# Computed nanobody variants against a Bacteroidota acyl-CoA thioesterase

Target, an acyl-CoA thioesterase from Bacteroidota: MDQFASQGIGPILFREELIYHREVRLDEYVSVKIVLTKFNLANARFSFRHDVYKEDDVKAATVNVDGAWLDIKARKLVNIPEEWYVFMQHVPKADDYEEFDAL

Starting nanobody, numbered sequentially from its first residue: QVQLQESGGGLVQAGGSLRLSCAASAAILSNFVVGWYRQAPGKERAAAAAANNEGGTSAADSVKGRFTISRDNAKNTVYLQMNSLKPEDTAVYYCAAMDLLDPWGPYWGQGTQVTVSS

Here is the predicted structure of the unmutated complex.
Amino acid sequence: MDQFASQGIGPILFREELIYHREVRLDEYVSVKIVLTKFNLANARFSFRHDVYKEDDVKAATVNVDGAWLDIKARKLVNIPEEWYVFMQHVPKADDYEEFDAL
Amino acid sequence: QVQLQESGGGLVQAGGSLRLSCAASAAILSNFVVGWYRQAPGKERAAAAAANNEGGTSAADSVKGRFTISRDNAKNTVYLQMNSLKPEDTAVYYCAAMDLLDPWGPYWGQGTQVTVSS
């Protein structure tokens, strides 16, 4: 069953960094841009950047996260299945994106 | 839980067209990478087309120019337009989506059969 693969593997974050650049009031509209900043092909470790923008393209906040995938039953970090790499290939990349292939 | 439901499969003659639909529930796909995969008899499931959340799309070489992935965020639906169908396009087609904000791995639909007769 194709649903089997997604049920056994989930993300775990090692680091989350929130950086405020500008005030965002409660009633403001914001948009979020998400890009991959690092990816290791050998173990599927990842880093994402979320940039939060106010109107007029003003960056208000940045959230950086680092993580990996966990086999939930075994409680071990694992590589992702090969068919998931198509999704990672299509994640938008940062201008400073770094790709590794090494343990 | 995000649920994906495919529709639009069926029997079609070579040279014909079909449009597959994938409706999502329990989540909004606007920040997902989405894709269509297919599995022909006796073969491994392989990506046919994919789209990111910023308008980037791709298609496998075997279907490039014939298959187009698109999405309608207002309907929370992903489409695969398949033109100039060939018998080798016969497969079960699966919709898949991965949440960029919470990457628990891709969610998969149950699949829809497409059969192309010669």

Structures and outcomes alike were computed from models, not measured, so every statement about binding here is a prediction.

## Round 1: P106V

The mutation P106V, in CDR3 of the nanobody, was predicted to destabilize the complex relative to the starting design, which remained the best design so far. P106 packed on the target's W84 and F87, and V106 kept both contacts. Elsewhere, the binder's Q1 gained a hydrogen bond to the backbone of the target's M1. The contacts therefore do not explain the loss. One possible reason is that valine lacks proline's rigidity, which may have helped hold the loop in shape.

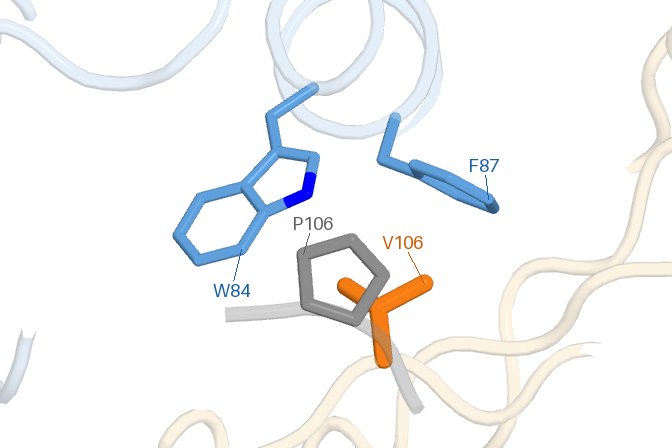
Close-up of P106V with the target's W84 and F87; the old side chain is gray, the new one orange and the target's residues blue. Only one of the repeated predictions is pictured each time, with dashes for its possible hydrogen bonds; the text counts only contacts that most of the models share.

## Round 2: L101K

L101K, also in CDR3, scored about the same as the best design so far and was not carried forward. L101 packed on the target's I34, and K101 still did. The long hydrocarbon part of lysine can cover a hydrophobic neighbor much as leucine does, which probably accounts for the even result.

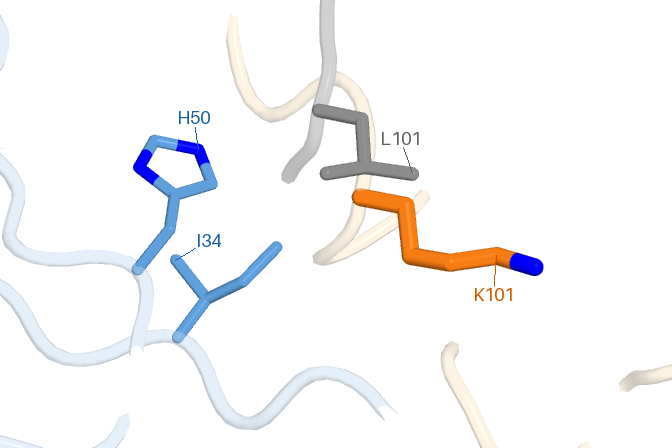
Close-up of L101K with the target's I34 and H50.

## Round 3: S58L

In CDR2, S58L was inferior by the score, and the best design so far was kept. S58 had packed on the target's H90 and formed a hydrogen bond with it. The model did not settle on a reliable placement for L58, so its new contacts are unknown. Leucine's side chain cannot form hydrogen bonds, and losing that polar partner for H90 is a likely reason for the drop.

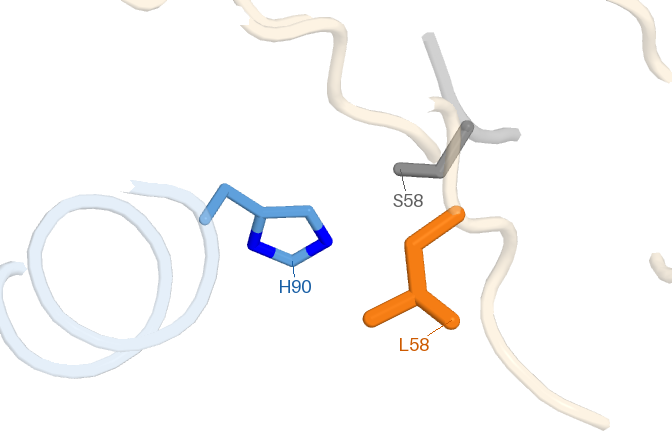
Close-up of S58L with the target's H90.

## Round 4: N52M, N53T, L101D and W104Y

This round combined N52M and N53T in CDR2 with L101D and W104Y in CDR3, and the combination was less likely to bind, by the model. The best design so far did not change. Before the mutations, the side chain of N52 formed a hydrogen bond to the backbone of the target's H90 and packed on that residue, while N53 made only slight contact with P92. L101 packed on I34, and W104 on G10 and P11. None of the four replacements was placed reliably. Methionine cannot replace asparagine's hydrogen bond, and aspartate puts a charge where leucine met a hydrophobic residue; either could have contributed, but the round cannot separate them.

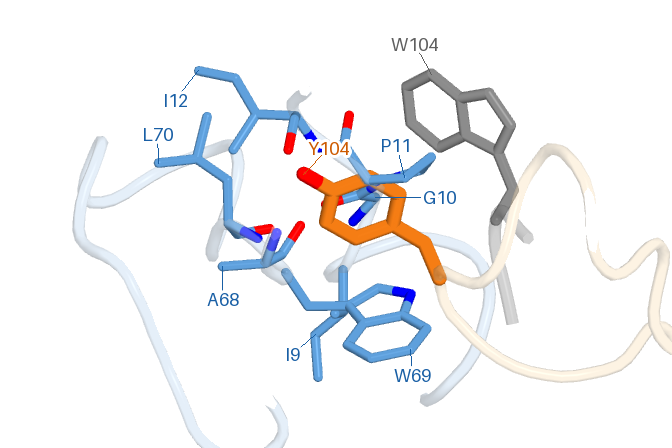
Close-up of W104Y, laid onto the earlier design's pose, with the target's I9, G10, P11, I12, A68, W69 and L70.

## Round 5: L100A

L100A, in CDR3, was predicted to destabilize the complex by a large margin, so L100 stayed. This leucine packed on the target's I34 and V91. The variant had no dependable modeled placement, but alanine is much smaller and could fill little of the space between those two hydrophobic residues. That loss of hydrophobic bulk is the likely reason.

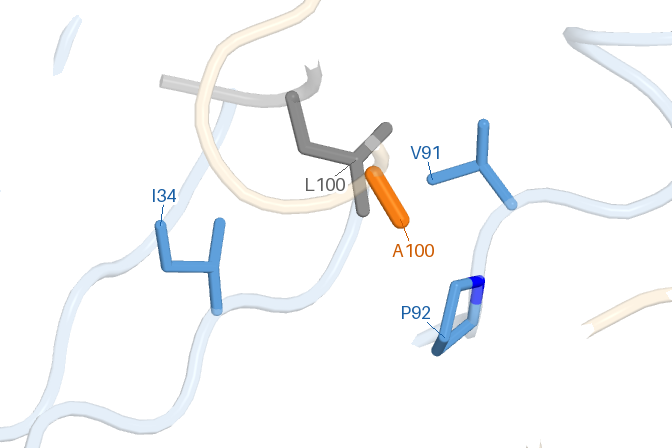
Close-up of L100A with the target's I34, V91 and P92.

## Round 6: N52I

N52I tested a hydrophobic residue at this CDR2 position on its own, and it was inferior by the score. The best design so far still carried N52, whose side chain bonded to the backbone of the target's H90 while packing on the same residue. I52 could not be placed with confidence. Isoleucine has about the right size to touch H90 but no polar group to replace the hydrogen bond, which probably explains the loss.

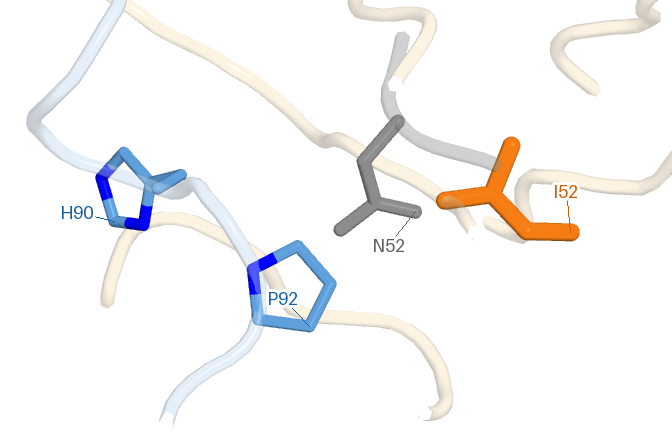
Close-up of N52I with the target's H90 and P92.

## Round 7: P103L

P103L, in CDR3, was predicted to stabilize the complex, and it became part of the best design so far. P103 had packed on the target's W69 alone. L103 packed on P11, F46 and F48 instead, and its own backbone formed a hydrogen bond to W69. Leucine's longer hydrophobic side chain seems better suited to this largely aromatic patch.

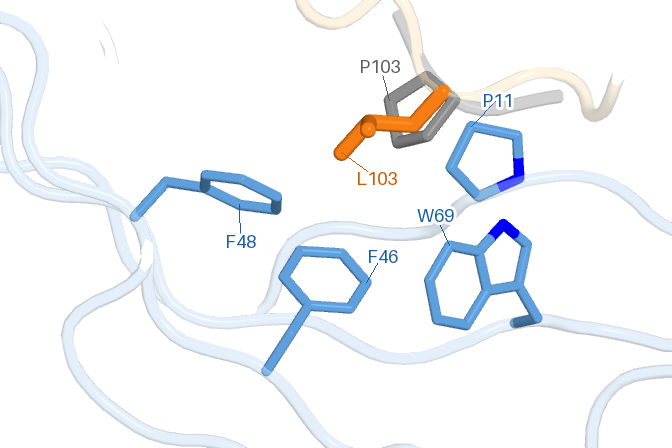
Close-up of P103L with the target's P11, F46, F48 and W69.

## Round 8: L103I

At the same position, L103I was less likely to bind, by the model, and L103 was retained. I103 still packed on the target's P11, F46 and F48 and added W69, but the backbone hydrogen bond to W69 was gone. Elsewhere, the binder's M98 gained packing on W84, its Y107 lost packing on Q3, and its E44 came close to the like-charged E82. With hydrophobic contact preserved, the missing hydrogen bond is a plausible contributor, though not a proven one.

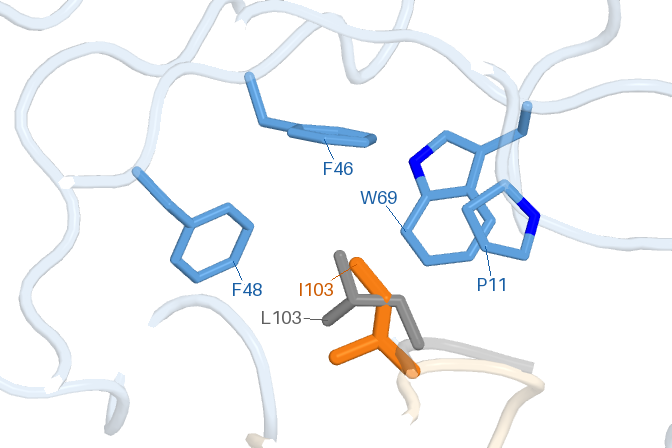
Close-up of L103I with the target's P11, F46, F48 and W69.

## Round 9: M98F

M98F, in CDR3, was superior by the score and was carried forward into the best design so far. M98 packed on the target's F87; F98 kept that contact and added M88. The binder's Y107 no longer packed on Q3, evidently an affordable loss. An aromatic ring is a good match for F87, which may be why phenylalanine did better.

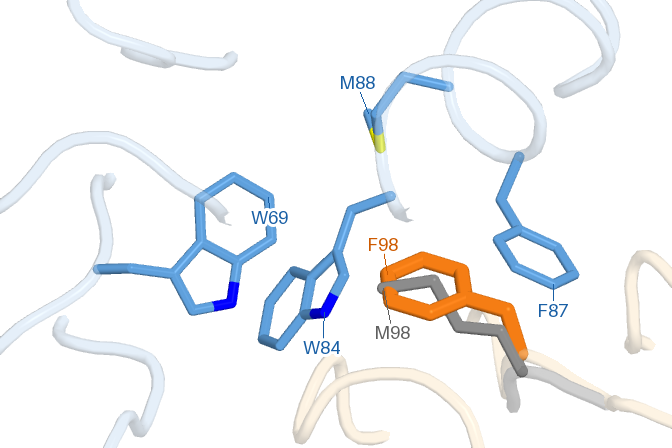
Close-up of M98F with the target's W69, W84, F87 and M88.

## Round 10: N53P, G56V, D102T and Y107E

Here N53P and G56V in CDR2 were joined by D102T and Y107E in CDR3, and together they were predicted to stabilize the complex. All four entered the best design so far. The clearest local change was at position 53, where asparagine had only grazed the target's P92 and proline packed on it. Position 56 had no steady target contact before or after, T102 touched P11 as lightly as D102 had, and E107 made slight contact with A5. The binder's W104 lost its packing on F4. Added hydrophobic contact from P53 may have helped, but no single mutation can be credited.

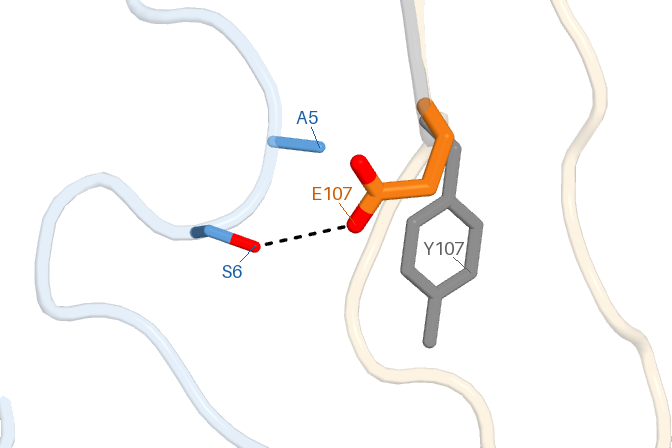
Close-up of Y107E with the target's A5 and S6.

## Round 11: N31H, A50M, L103V and G105D

N31H in CDR1, A50M in CDR2, and L103V and G105D in CDR3 were tried together, and the set was inferior by the score. The best design so far stayed as it was. H31 kept its packing on the target's I34 but lost the side-chain hydrogen bond that N31 had made to the backbone of V32. M50 added V86 and F87 to the existing contact with H90. V103 kept P11, F48 and the backbone hydrogen bond to W69, and packed on W69, but lost F46. D105 gained packing on I9 and W84 and hydrogen bonds to I9, and the binder's F98 also picked up W84 and V91. More contacts did not mean a better prediction; the lost hydrogen bond at position 31 is one possible cost among several.

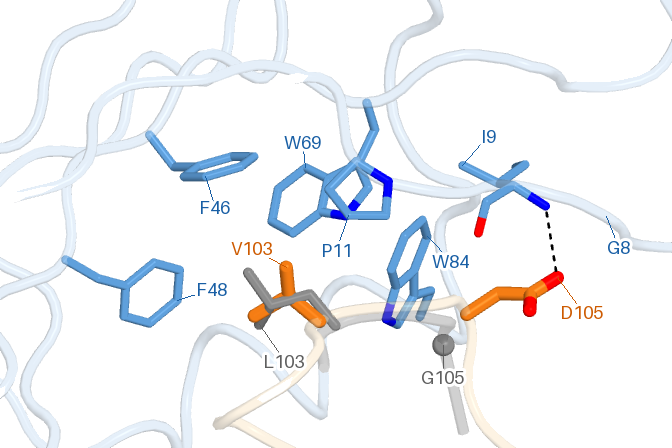
Close-up of L103V and G105D with the target's G8, I9, P11, F46, F48, W69 and W84.

## Round 12: E54L, L103F, W104G and E107Y

With E54L in CDR2 and L103F, W104G and E107Y in CDR3, the nanobody was far less likely to bind, by the model, and none of the four was kept. L54 packed on the target's P92 as E54 had. F103 still packed on P11, F46 and F48 but lost the backbone hydrogen bond to W69. W104 had packed on I9, G10, P11 and I72, whereas G104 had no steady contact; Y107 lost E107's slight touch on A5. F98 gained W69. The lost packing and hydrogen bond fit the direction of the result, but the round does not show which mutation mattered most.

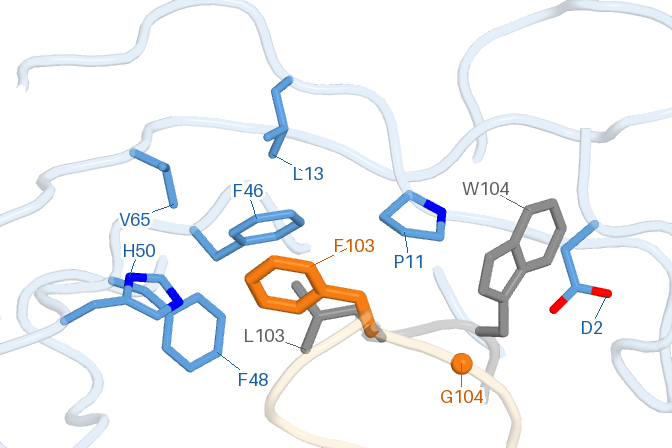
Close-up of L103F and W104G with the target's D2, P11, L13, F46, F48, H50 and V65.

## Round 13: V33I, V56G, S58T and T102N

V33I in CDR1, V56G and S58T in CDR2, and T102N in CDR3 were predicted, as a set, to destabilize the complex, leaving the best design so far in place. The listed contacts were the same before and after. I33 packed on the target's F87, H90 and V91, T58 kept both the packing and the hydrogen bond with H90, N102 touched P11 lightly, and position 56 had no steady contact. The contacts do not explain this result, and the responsible mutation is unknown.

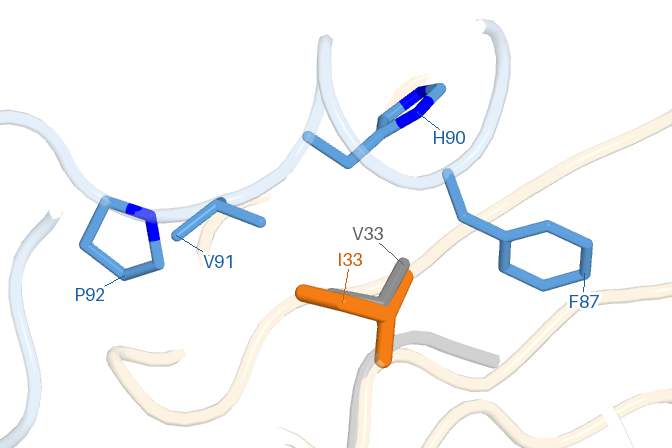
Close-up of V33I with the target's F87, H90, V91 and P92.

## Round 14: E54D

E54D, in CDR2, was level with the best design so far by the score, so E54 was retained. Both side chains packed on the target's P92. Aspartate is shorter but carries the same negative charge, so a small effect is unsurprising.

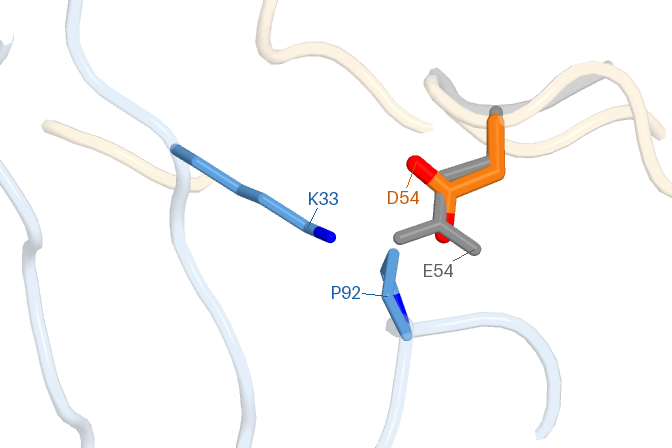
Close-up of E54D with the target's K33 and P92.

## Round 15: W104G

Tested alone in CDR3, W104G made essentially no difference by the score, and W104 stayed in the best design so far. Tryptophan packed on the target's I9, G10, P11 and I72, while G104 only grazed I9, P11 and W84. The binder's F98 gained packing on W84, which may have offset part of the loss. W104G alone therefore does not account for the large drop in round 12.

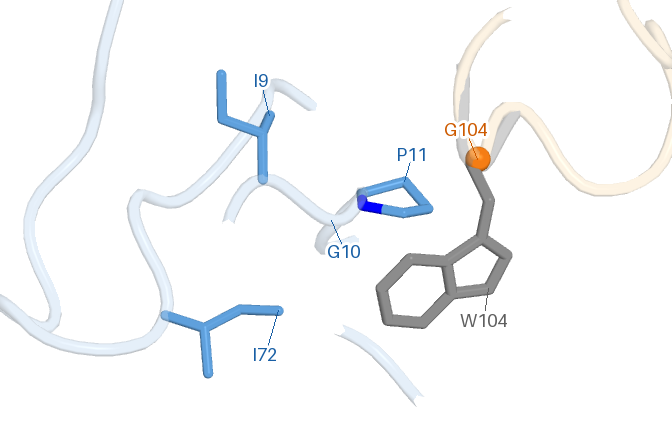
Close-up of W104G with the target's I9, G10, P11 and I72.

## Round 16: G105R

G105R, in CDR3, was inferior by the score, and G105 was kept. Glycine had barely met the target's W84; R105 packed on W84 and Q7. Meanwhile L103 lost its backbone hydrogen bond to W69, W104 lost I72, and F98 gained W69. A bulky, charged side chain may have disturbed its neighbors more than its own contacts repaid.

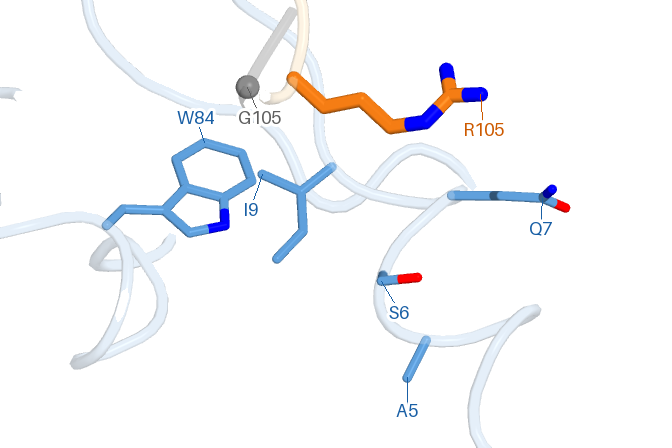
Close-up of G105R with the target's A5, S6, Q7, I9 and W84.

## The best design overall

The best design overall was the one reached in round 10, carrying P103L, M98F, N53P, G56V, D102T and Y107E. It was predicted to be far superior to the starting nanobody.

Final nanobody: QVQLQESGGGLVQAGGSLRLSCAASAAILSNFVVGWYRQAPGKERAAAAAANPEGVTSAADSVKGRFTISRDNAKNTVYLQMNSLKPEDTAVYYCAAFDLLTLWGPEWGQGTQVTVSS

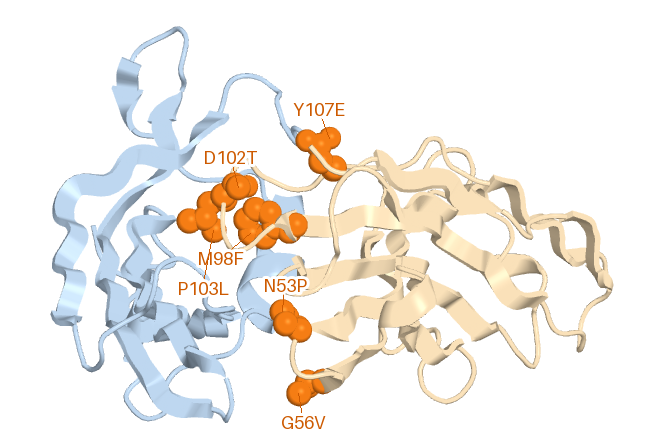
The whole final complex, with the target pale blue, the binder pale orange and the side chains that differ from the start shown as orange spheres.

## What this target wants from a binder

The predictions favor a CDR3 that presents hydrophobic side chains of particular shapes. Position 100 needs bulk against the target's I34 and V91, since alanine was far worse. Position 103 favors leucine against P11, F46 and F48: proline and isoleucine were each worse in direct comparisons, while valine and phenylalanine appeared only in losing sets. Phenylalanine beat methionine at position 98, beside F87, and proline beat valine at position 106.

Around the target's H90, the predictions favor small polar side chains that can form hydrogen bonds. N52 and S58 filled this role, and a purely hydrophobic replacement at either was worse. Threonine at 58 kept the hydrogen bond but was tested only within a losing set.

Other positions were more forgiving. Lysine matched leucine at 101, aspartate matched glutamate at 54, and glycine matched tryptophan at 104 despite losing most of its contact. The gain from P53, V56, T102 and E107 belongs to the group. The framework residues Y37 and R45, which met the target's E83 through a hydrogen bond and a salt bridge, were never varied, so their importance remains untested.

The predictions advise against shrinking L100, removing the polar groups facing H90, or placing arginine at 105. They also caution against counting contacts: several variants kept or gained them and still ranked lower.